Mutating a minibinder against a DUF6794 domain-containing protein

The target, a DUF6794 domain-containing protein from a Saprospiraceae bacterium: MVRSTKYIILALIVSCCSYLNGQNLVSTQAEYDSLYAINIKLTKINDVYIPKDLEDAHRRILKLTPASSIKKFKMGEELSVCEKLHFGIGRWMIYNWNFYDGSRLSHFLKQKGLLHPDDMAQFILRTLHKHLNKKEIDEKEIVEYLADKRKKAMEKKRNR

The starting binder, 63 residues long: MTEKEKEFEKLKKEMKAAMEEYEDAAPEGYTEEDMEFTIELILTNSPKETFSILMKALDGELQ

This is the structural model for those sequences.
């Protein structure tokens, strides 16, 4: 579920038509679906180029990131550096590549089984790290790792 | 609150929620100030500033 689009739509509905409680949810979902269908076709969103697939995402990261920073990333332990970069370039990707509201890149990643924006960002970083280190990339293994980690995190919250 | 302030607070909530799911991933010594700096870069960032976000995250690891 894309939280930013829902909040914006919900806020507008509440401020303009506070008396239509039952229609708010339906209107929000229909508006989200319409925006998503548009967003997944766009090459740019908010003046930011949106990569079309995984290889294109890797090219953009490499183009925009100094070689010395890429070298530091490449030399670090895969899981550690990818997770530590999550709150930097990872969240940058989620926001600027429109993973919550939908984009051609998030749509592509959904087809691989990645349903949560944070997992999409981690998948991109993990695959980039393997690529830079000339390792084979087992995409299913990465998707399953991220899904399992999310399941465990959800279980931990429930048992609190 | 202004629209920018609402977006800042929304992104801050999202990052805090993500940090609960990735407790072991936050860079050592990552403060509230580091988070707010990152949010400002994200909200005002052009693609050319991506390396600043990456460098900020990595500096604590590579001595």
């Amino acid at each position: 579920m894309v939280r930013s689009t829902k909040y914006i739509i919900l806020a507008l509905i509440v401020s303009c038509c506070s008396y239509l409680n039952g229609q708010n949810l339906v209107s929000t979902q229909a508006e989200y679906d319409s925006l998503y269908a548009i967003n997944i076709k766009l090459t740019k969103i908010n003046d930011v180029y949106i990569p079309k697939d995984l290889e294109d995402a890797h090219r953009r990261i490499l183009k925009l990131t100094p070689a010395s920073s890429i070298k530091k990333f490449k030399m670090g332990e895969e899981l550690s550096v990818c997770e530590k970069l999550h709150f930097g370039i990872g969240r940058w990707m989620i926001y600027n590549w429109n993973f919550y509201d939908g984009s051609r890149l998030s749509h592509f990643l959904k087809q691989k089984g990645l349903l949560h924006p944070d997992d999409m960002a981690q998948f991109i970083l993990r695959t980039l790290h393997k690529h830079l280190n000339k390792k084979e990339i087992d995409e299913k293994e990465i998707v399953e790792y991220l899904a399992d980690k999310r399941k465990k995190a959800m279980e931990k919250k429930r048992n609190r | 609150m202004t629209e920018k302030e609402k977006e800042f607070e929304k992104l801050k909530k999202e990052m805090k929620a993500a940090m609960e799911e990735y407790e072991d991933a936050a860079p050592e010594g990552y403060t509230e100030e580091d988070m707010e700096f990152t949010i400002e870069l994200i909200l005002t960032n052009s693609p050319k500033e991506t390396f600043s976000i990456l460098m900020k995250a990595l500096d604590g690891e590579l001595q």

The site is mostly helical. The binder's first helix and the loop after it run past target Tyr95, Arg91 and Phe87 to a basic patch that includes Arg150 and Lys157. Its second helix rests against target Trp92 and Tyr95, and its third lies along target Leu64, Thr65, Ser69 and Leu85. All structures and outcomes here are computed predictions, not measurements. Each trial mutates the best design so far, called the reference.

Trial 1. Problem: Does F51I strengthen binding to the target? Solution: No, predicted binding stays about the same. In the binder's third helix, Phe51 rests against target Thr65 and Pro66, while isoleucine meets Leu64, Thr65 and Trp92. Binder Pro47 also leaves target Leu64. One hydrophobic arrangement seems to substitute for another, and the reference stands.

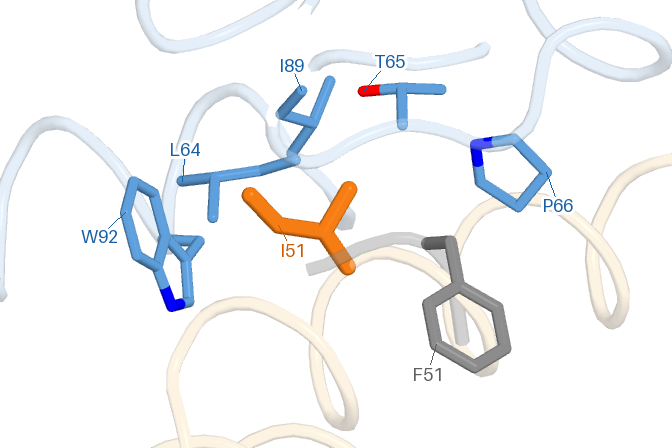
F51I near target Leu64, Thr65, Pro66 and Trp92, with the old side chain gray, the new one orange and target residues blue. Dashes in these pictures mark polar contacts in a single prediction; the discussion ignores those that don't recur across predictions.

Trial 2. Problem: Could P27E with N45I give the binder a tighter hold? Solution: No, the predicted hold is looser, and both are dropped. These are binder loop positions, with Pro27 grazing target Lys84 and Asn45 grazing target Trp92 and Asn96. The variant cannot be placed reliably. Proline and asparagine often shape turns, so loop geometry may suffer, but neither mutation can be blamed alone.

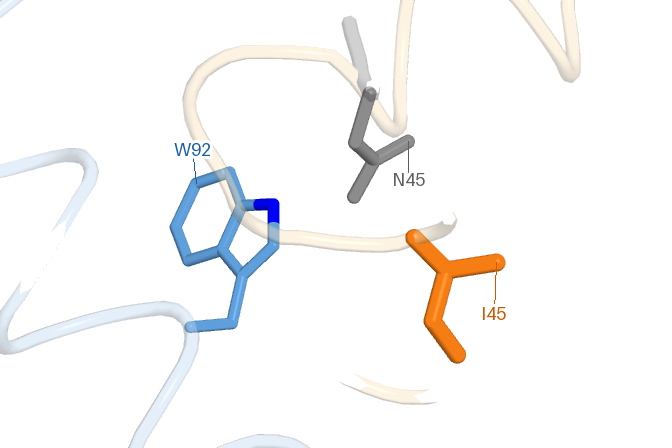
N45I near target Trp92, with the variant laid onto the reference pose.

Trial 3. Problem: Does K48V leave the target bound more firmly? Solution: No, about as firmly in the prediction. Lysine and valine alike only brush target Leu64 from the binder's third helix, so the more hydrophobic side chain apparently finds little to bury itself against. Lys48 stays.

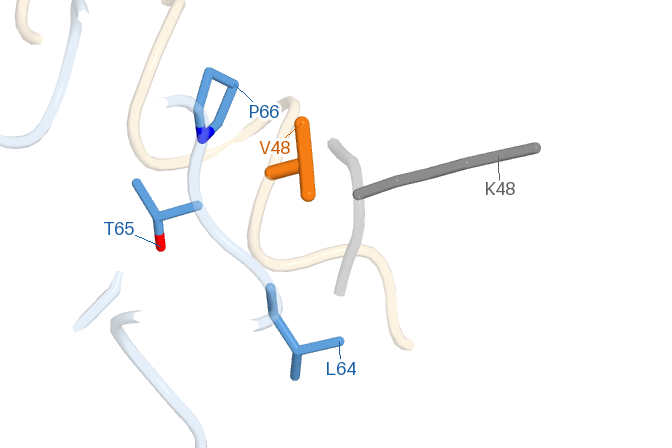
K48V near target Leu64, Thr65 and Pro66, with the old binder laid onto the new pose.

Trial 4. Problem: Which word fits binding with L54Y, stronger or weaker? Solution: Neither; it is predicted to be about equal. Leu54, in the binder's third helix, contacts target Thr65, Ser69 and Leu85, whereas tyrosine lies against Lys84 and Leu85. Binder Glu7 loses its hydrogen bond to target Tyr95. The ring seems to fit without net benefit and is not kept.

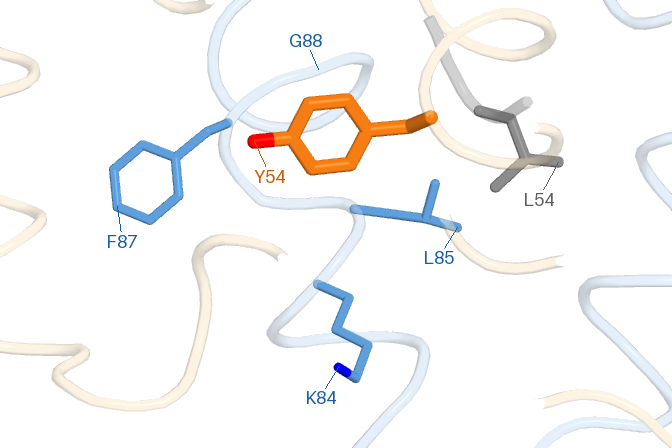
L54Y near target Lys84 and Leu85, with the old binder laid onto the new pose.

Trial 5. Problem: Is E14Q with T50S an improvement or a regression? Solution: A large improvement in predicted binding, and the pair enters the reference. In the binder's first helix, Gln14 replaces a salt bridge to target Arg91 with a hydrogen bond and stays against Tyr100. In the third, Thr50 scarcely reaches target Ile89 and Trp92, but Ser50 hydrogen-bonds to Trp92. Binder Pro47 leaves target Leu64 for Asn96 and a backbone hydrogen bond to Trp92, while binder Asp59 trades its salt bridge with target Lys72 for a hydrogen bond to Ser69. Losing threonine's methyl group may let the helix settle, though the credit cannot be divided between the mutations.

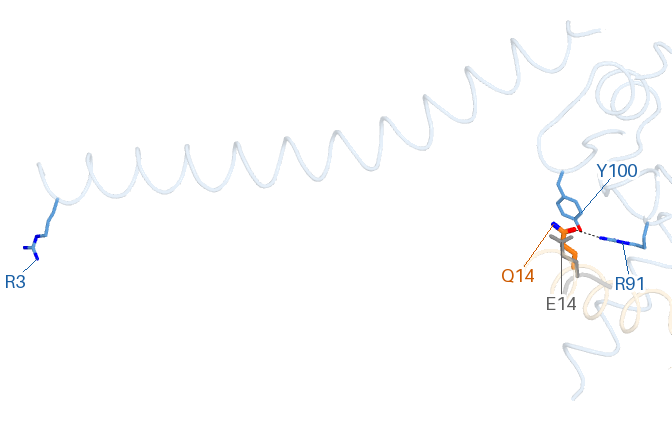
E14Q beside target Arg91 and Tyr100.

Trial 6. Problem: Is D59Y likely to make the binder stickier? Solution: No, it is predicted to be less sticky. The hydrogen bond from the binder's third helix to target Ser69 disappears, and tyrosine only skims target Lys72 and Val81. Binder Tyr22 gains contact with target Phe87, but binder Pro47 loses target Asn96. A short polar side chain appears better suited here, so Asp59 remains.

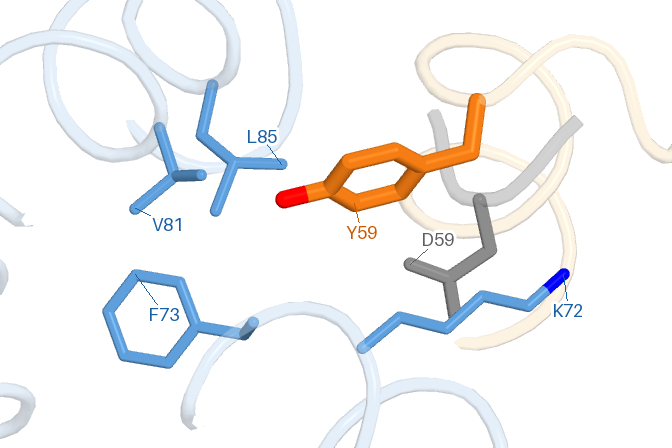
D59Y near target Lys72 and Val81, with the old binder laid onto the new pose.

Trial 7. Problem: Does K56I strengthen binding? Solution: No, predicted binding gets weaker. Lys56, in the binder's third helix, has no steady partner, and isoleucine hardly reaches target Ser69. Binder Ile42, Leu54 and Met55 gain contacts, but Glu7 loses its packing against target Tyr95, and binder Pro47 loses its links to target Trp92 and Asn96. The cost may be indirect, through a shift in how the helix sits. Lys56 stays.

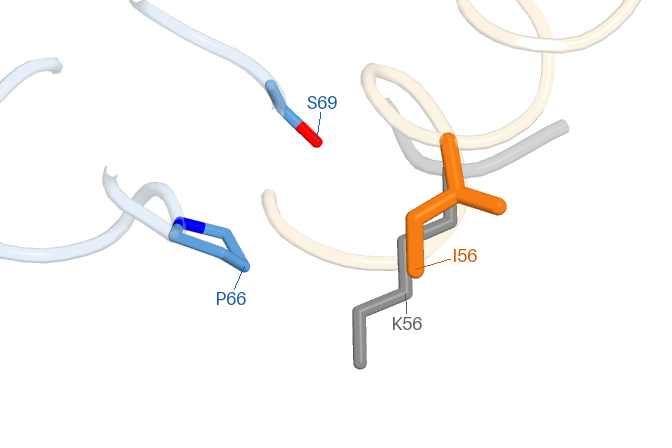
K56I near target Pro66 and Ser69.

Trial 8. Problem: Could E21P give the binder a tighter hold? Solution: No, the predicted hold is far looser, and the mutation is discarded. Glu21, in the binder's first helix, forms a salt bridge with target Arg150, although it lies near the like-charged Asp118. The variant has no dependable pose. Proline removes the charge and lacks a backbone amide hydrogen, so it may distort the helix.

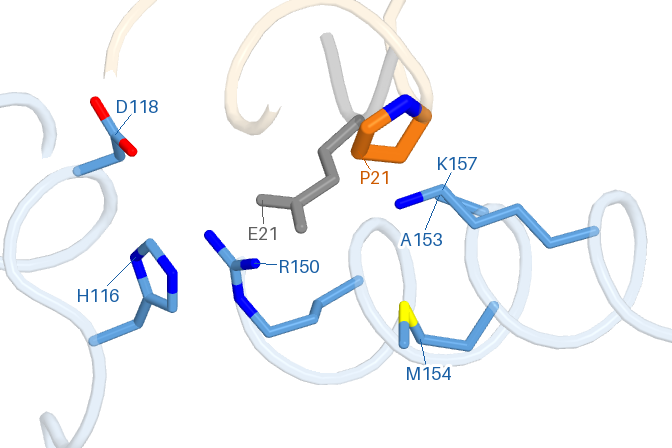
E21P near target Asp118 and Arg150, with the variant laid onto the reference pose.

Trial 9. Problem: Does F51Y leave the target bound more firmly? Solution: Yes, far more firmly in the prediction, making this the new reference. Going into this trial, binder Phe51 sits among target Ile61, Leu64, Thr65, Ile89 and Trp92. Tyrosine keeps all but Ile61 and adds a hydrogen bond to Thr65. Binder Tyr22 also gains target Phe87, and binder Asp59 regains its salt bridge with target Lys72. A ring with a hydroxyl plausibly suits a hydrophobic pocket that offers a polar partner.

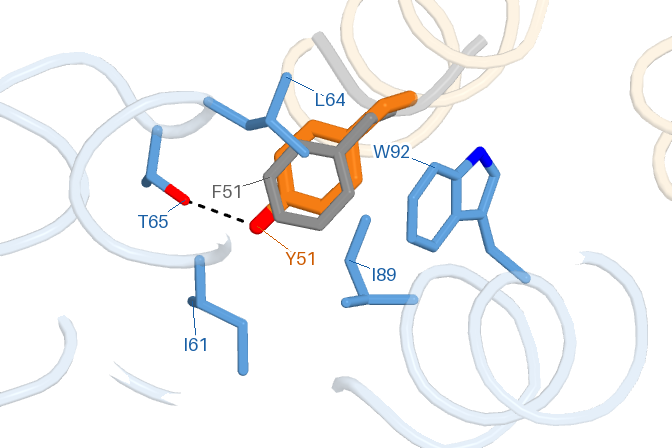
F51Y among target Ile61, Leu64, Thr65, Ile89 and Trp92.

Trial 10. Problem: Is binding with K10L stronger or weaker? Solution: Neither; the prediction is about equal. At this position in the binder's first helix, neither side chain touches the target steadily. New packing elsewhere, of binder Glu20 on target Lys157 and binder Ile42 on target Trp92, brings no evident advantage. The reference keeps Lys10.

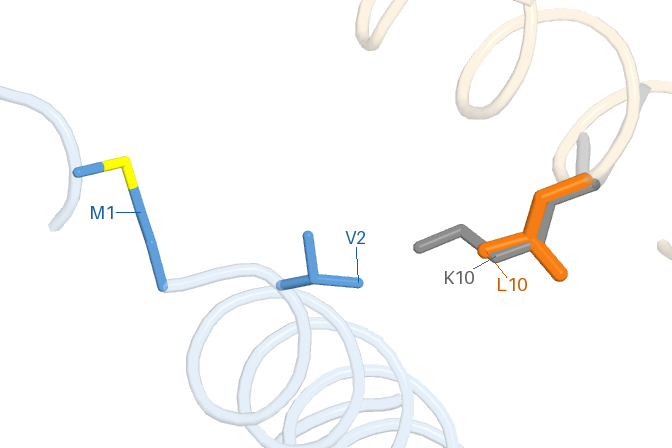
K10L with target Met1 and Val2.

Trial 11. Problem: Is E21Y an improvement or a regression? Solution: Neither; predicted binding is on par, and Glu21 stays. Tyrosine gives up the salt bridge to target Arg150 but escapes the like charge of Asp118 and lies against Arg150, Ala153 and Met154. These changes may cancel. Since the charge is replaceable, the earlier result with proline more likely reflects backbone strain or missing packing.

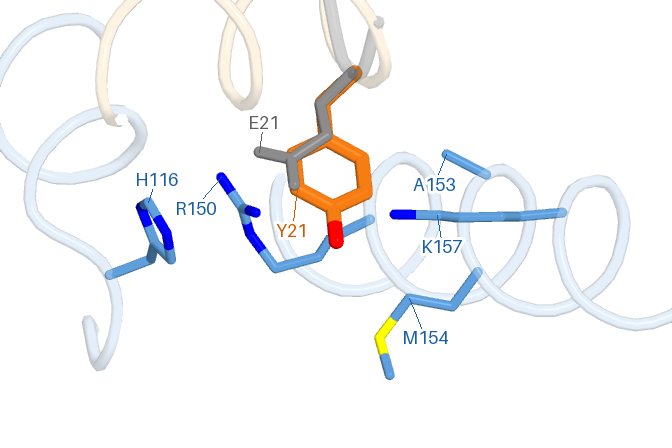
E21Y beside target Arg150, Ala153 and Met154.

Trial 12. Problem: Is E20W likely to make the binder stickier? Solution: No, less sticky by prediction. Glu20, in the binder's first helix, forms a salt bridge with target Lys157, while tryptophan leans on Lys157 and Arg160. Against these flexible, positive side chains, aromatic contact seems a poor exchange for an opposite charge. Glu20 is retained.

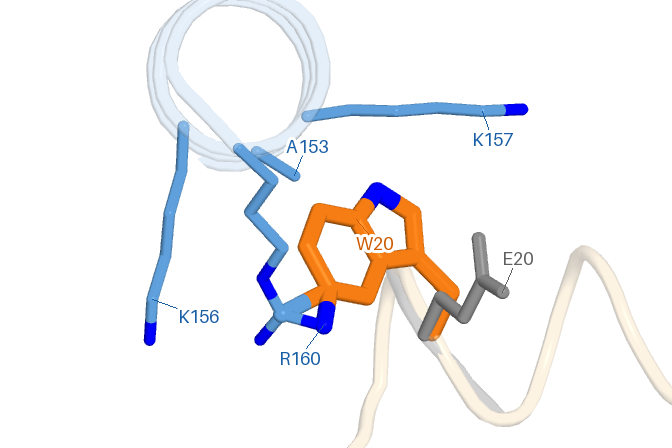
E20W beside target Lys157 and Arg160.

Trial 13. Problem: Does M55Y strengthen binding? Solution: No, predicted binding gets much weaker. From the binder's third helix, Met55 fits against target Thr65, Ser69 and Ile89. Tyrosine abandons these for target Pro66. A flexible chain can probably follow this surface where a rigid ring cannot, and Met55 stays.

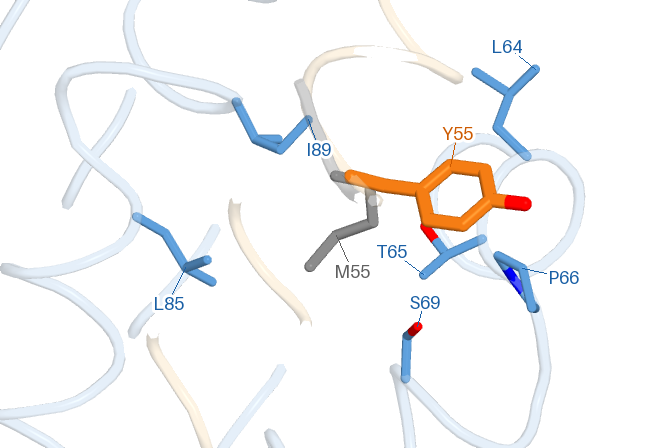
M55Y near target Thr65, Pro66, Ser69 and Ile89.

Trial 14. Problem: Could M19I give the binder a tighter hold? Solution: No, the modelled hold stays similar. Either side chain reaches target Phe87 from the binder's first helix, suggesting some freedom of hydrophobic shape here. A salt bridge also appears between binder Lys10 and target Asp101, without clear benefit. The reference is unchanged.

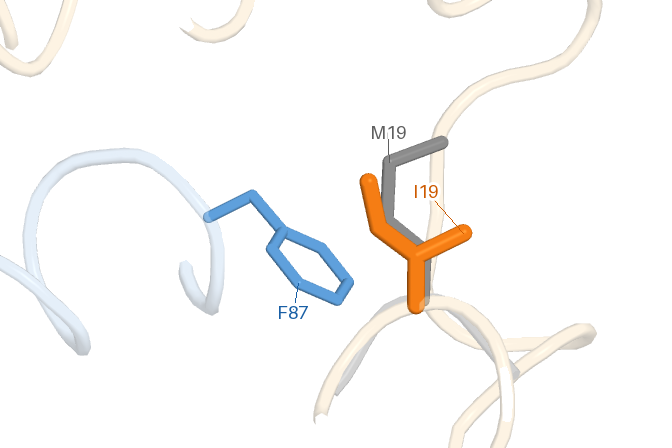
M19I beside target Phe87.

Trial 15. Problem: Does L43F leave the target bound more firmly? Solution: No, far less firmly in the prediction. Leu43, in the binder's second helix, nestles against target Tyr95, which phenylalanine only grazes. Binder Gln14 loses its hydrogen bond to target Arg91. New salt bridges, from binder Lys10 and Glu21 to target Asp101 and Lys157 respectively, do not compensate, nor does binder Ile42 meeting target Arg91. The ring may be too bulky to seat here, and Leu43 remains.

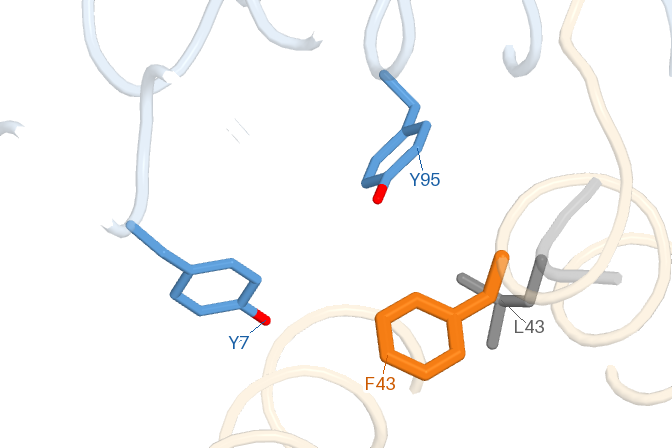
L43F with target Tyr7 and Tyr95.

Trial 16. Problem: Which describes binding with P47K and K48Y, stronger or weaker? Solution: Much weaker, as predicted, and neither is kept. Early in the binder's third helix, Pro47 contacts target Val48, Trp92 and Asn96, with a backbone hydrogen bond to Trp92, while binder Lys48 merely brushes target Leu64. The variant's placement is too uncertain to read contacts from. Losing proline is a plausible cause, since position 48 tolerates valine in trial 3, but tyrosine there is untested alone.

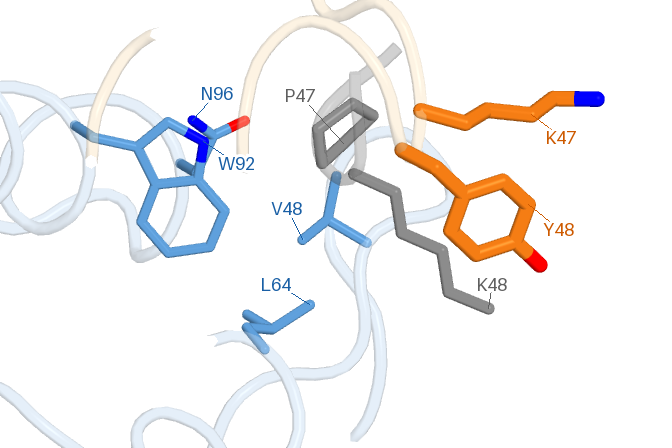
P47K and K48Y near target Val48, Leu64, Trp92 and Asn96, with the variant laid onto the reference pose.

Trial 17. Problem: Is A25H with Q63I an improvement or a regression? Solution: Neither; computed binding is on par. In the binder's loop, His25 keeps alanine's contacts with target Glu83 and Phe87 and adds Lys149. At the binder's end, Ile63 rests on target Lys72, which glutamine only skims. Extra contact at these probably mobile positions seems worth little, and the pair is left behind.

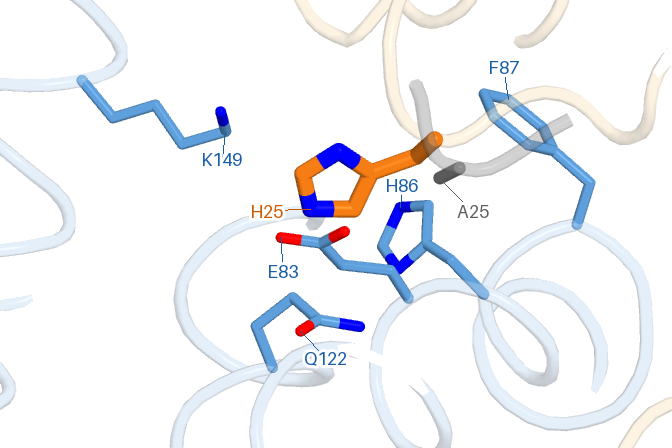
A25H near target Glu83, Phe87 and Lys149.

Trial 18. Problem: Is A26L likely to make the binder stickier? Solution: Yes, it is predicted to be stickier and becomes the reference. Both side chains touch target Phe87 from the binder's loop, and the larger leucine may cover the ring better. Binder Glu20 gains packing on target Lys157, and binder Lys10 and Glu21 gain salt bridges to target Asp101 and Lys157. Those bridges also appear with L43F, so they do not guarantee a gain.

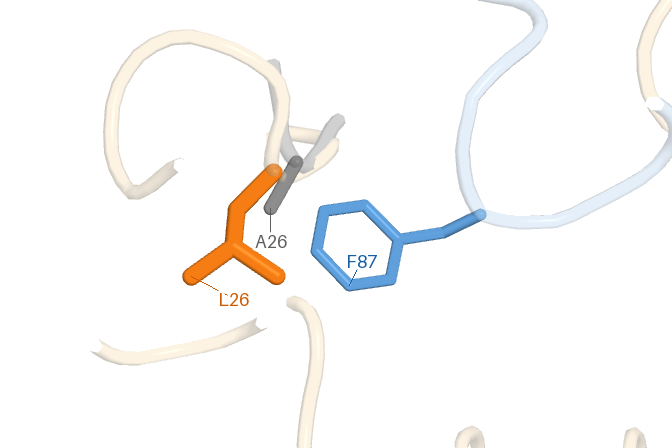
A26L beside target Phe87.

The best design carries E14Q, T50S, F51Y and A26L. It has a confidently modelled interface and is predicted to bind far better than the start.

Its sequence: MTEKEKEFEKLKKQMKAAMEEYEDALPEGYTEEDMEFTIELILTNSPKESYSILMKALDGELQ

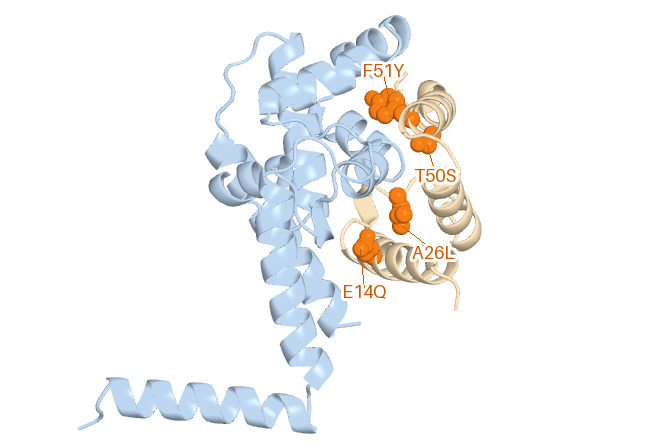
The whole final complex, with the target pale blue, the binder pale orange and the side chains changed by E14Q, A26L, T50S and F51Y as orange spheres.

What does this target want from a binder? Along the binder's third helix, the predictions favor close packing joined to hydrogen bonds: Tyr51 bonding to target Thr65, Pro47 against target Trp92, a flexible Met55, and a short, acidic Asp59 by target Ser69 and Lys72. They favor binder Ser50 and Gln14, tested only as a pair, as polar partners for target Trp92 and Arg91 respectively.

The target's aromatic rings appear to suit aliphatic partners, with binder Leu43 on target Tyr95, and binder Leu26 and either methionine or isoleucine at position 19 on target Phe87. Facing the target's basic patch, the predictions prefer glutamate to tryptophan at binder position 20 and accept glutamate or tyrosine at 21.

They disfavor the aromatic replacements tried at binder positions 20, 43, 55 and 59, proline at 21, isoleucine at 56, and the paired mutations that remove Pro27 or Pro47. Added hydrophobic surface alone seldom helps predicted binding here; the gains come with modest changes that preserve existing contacts and build on them.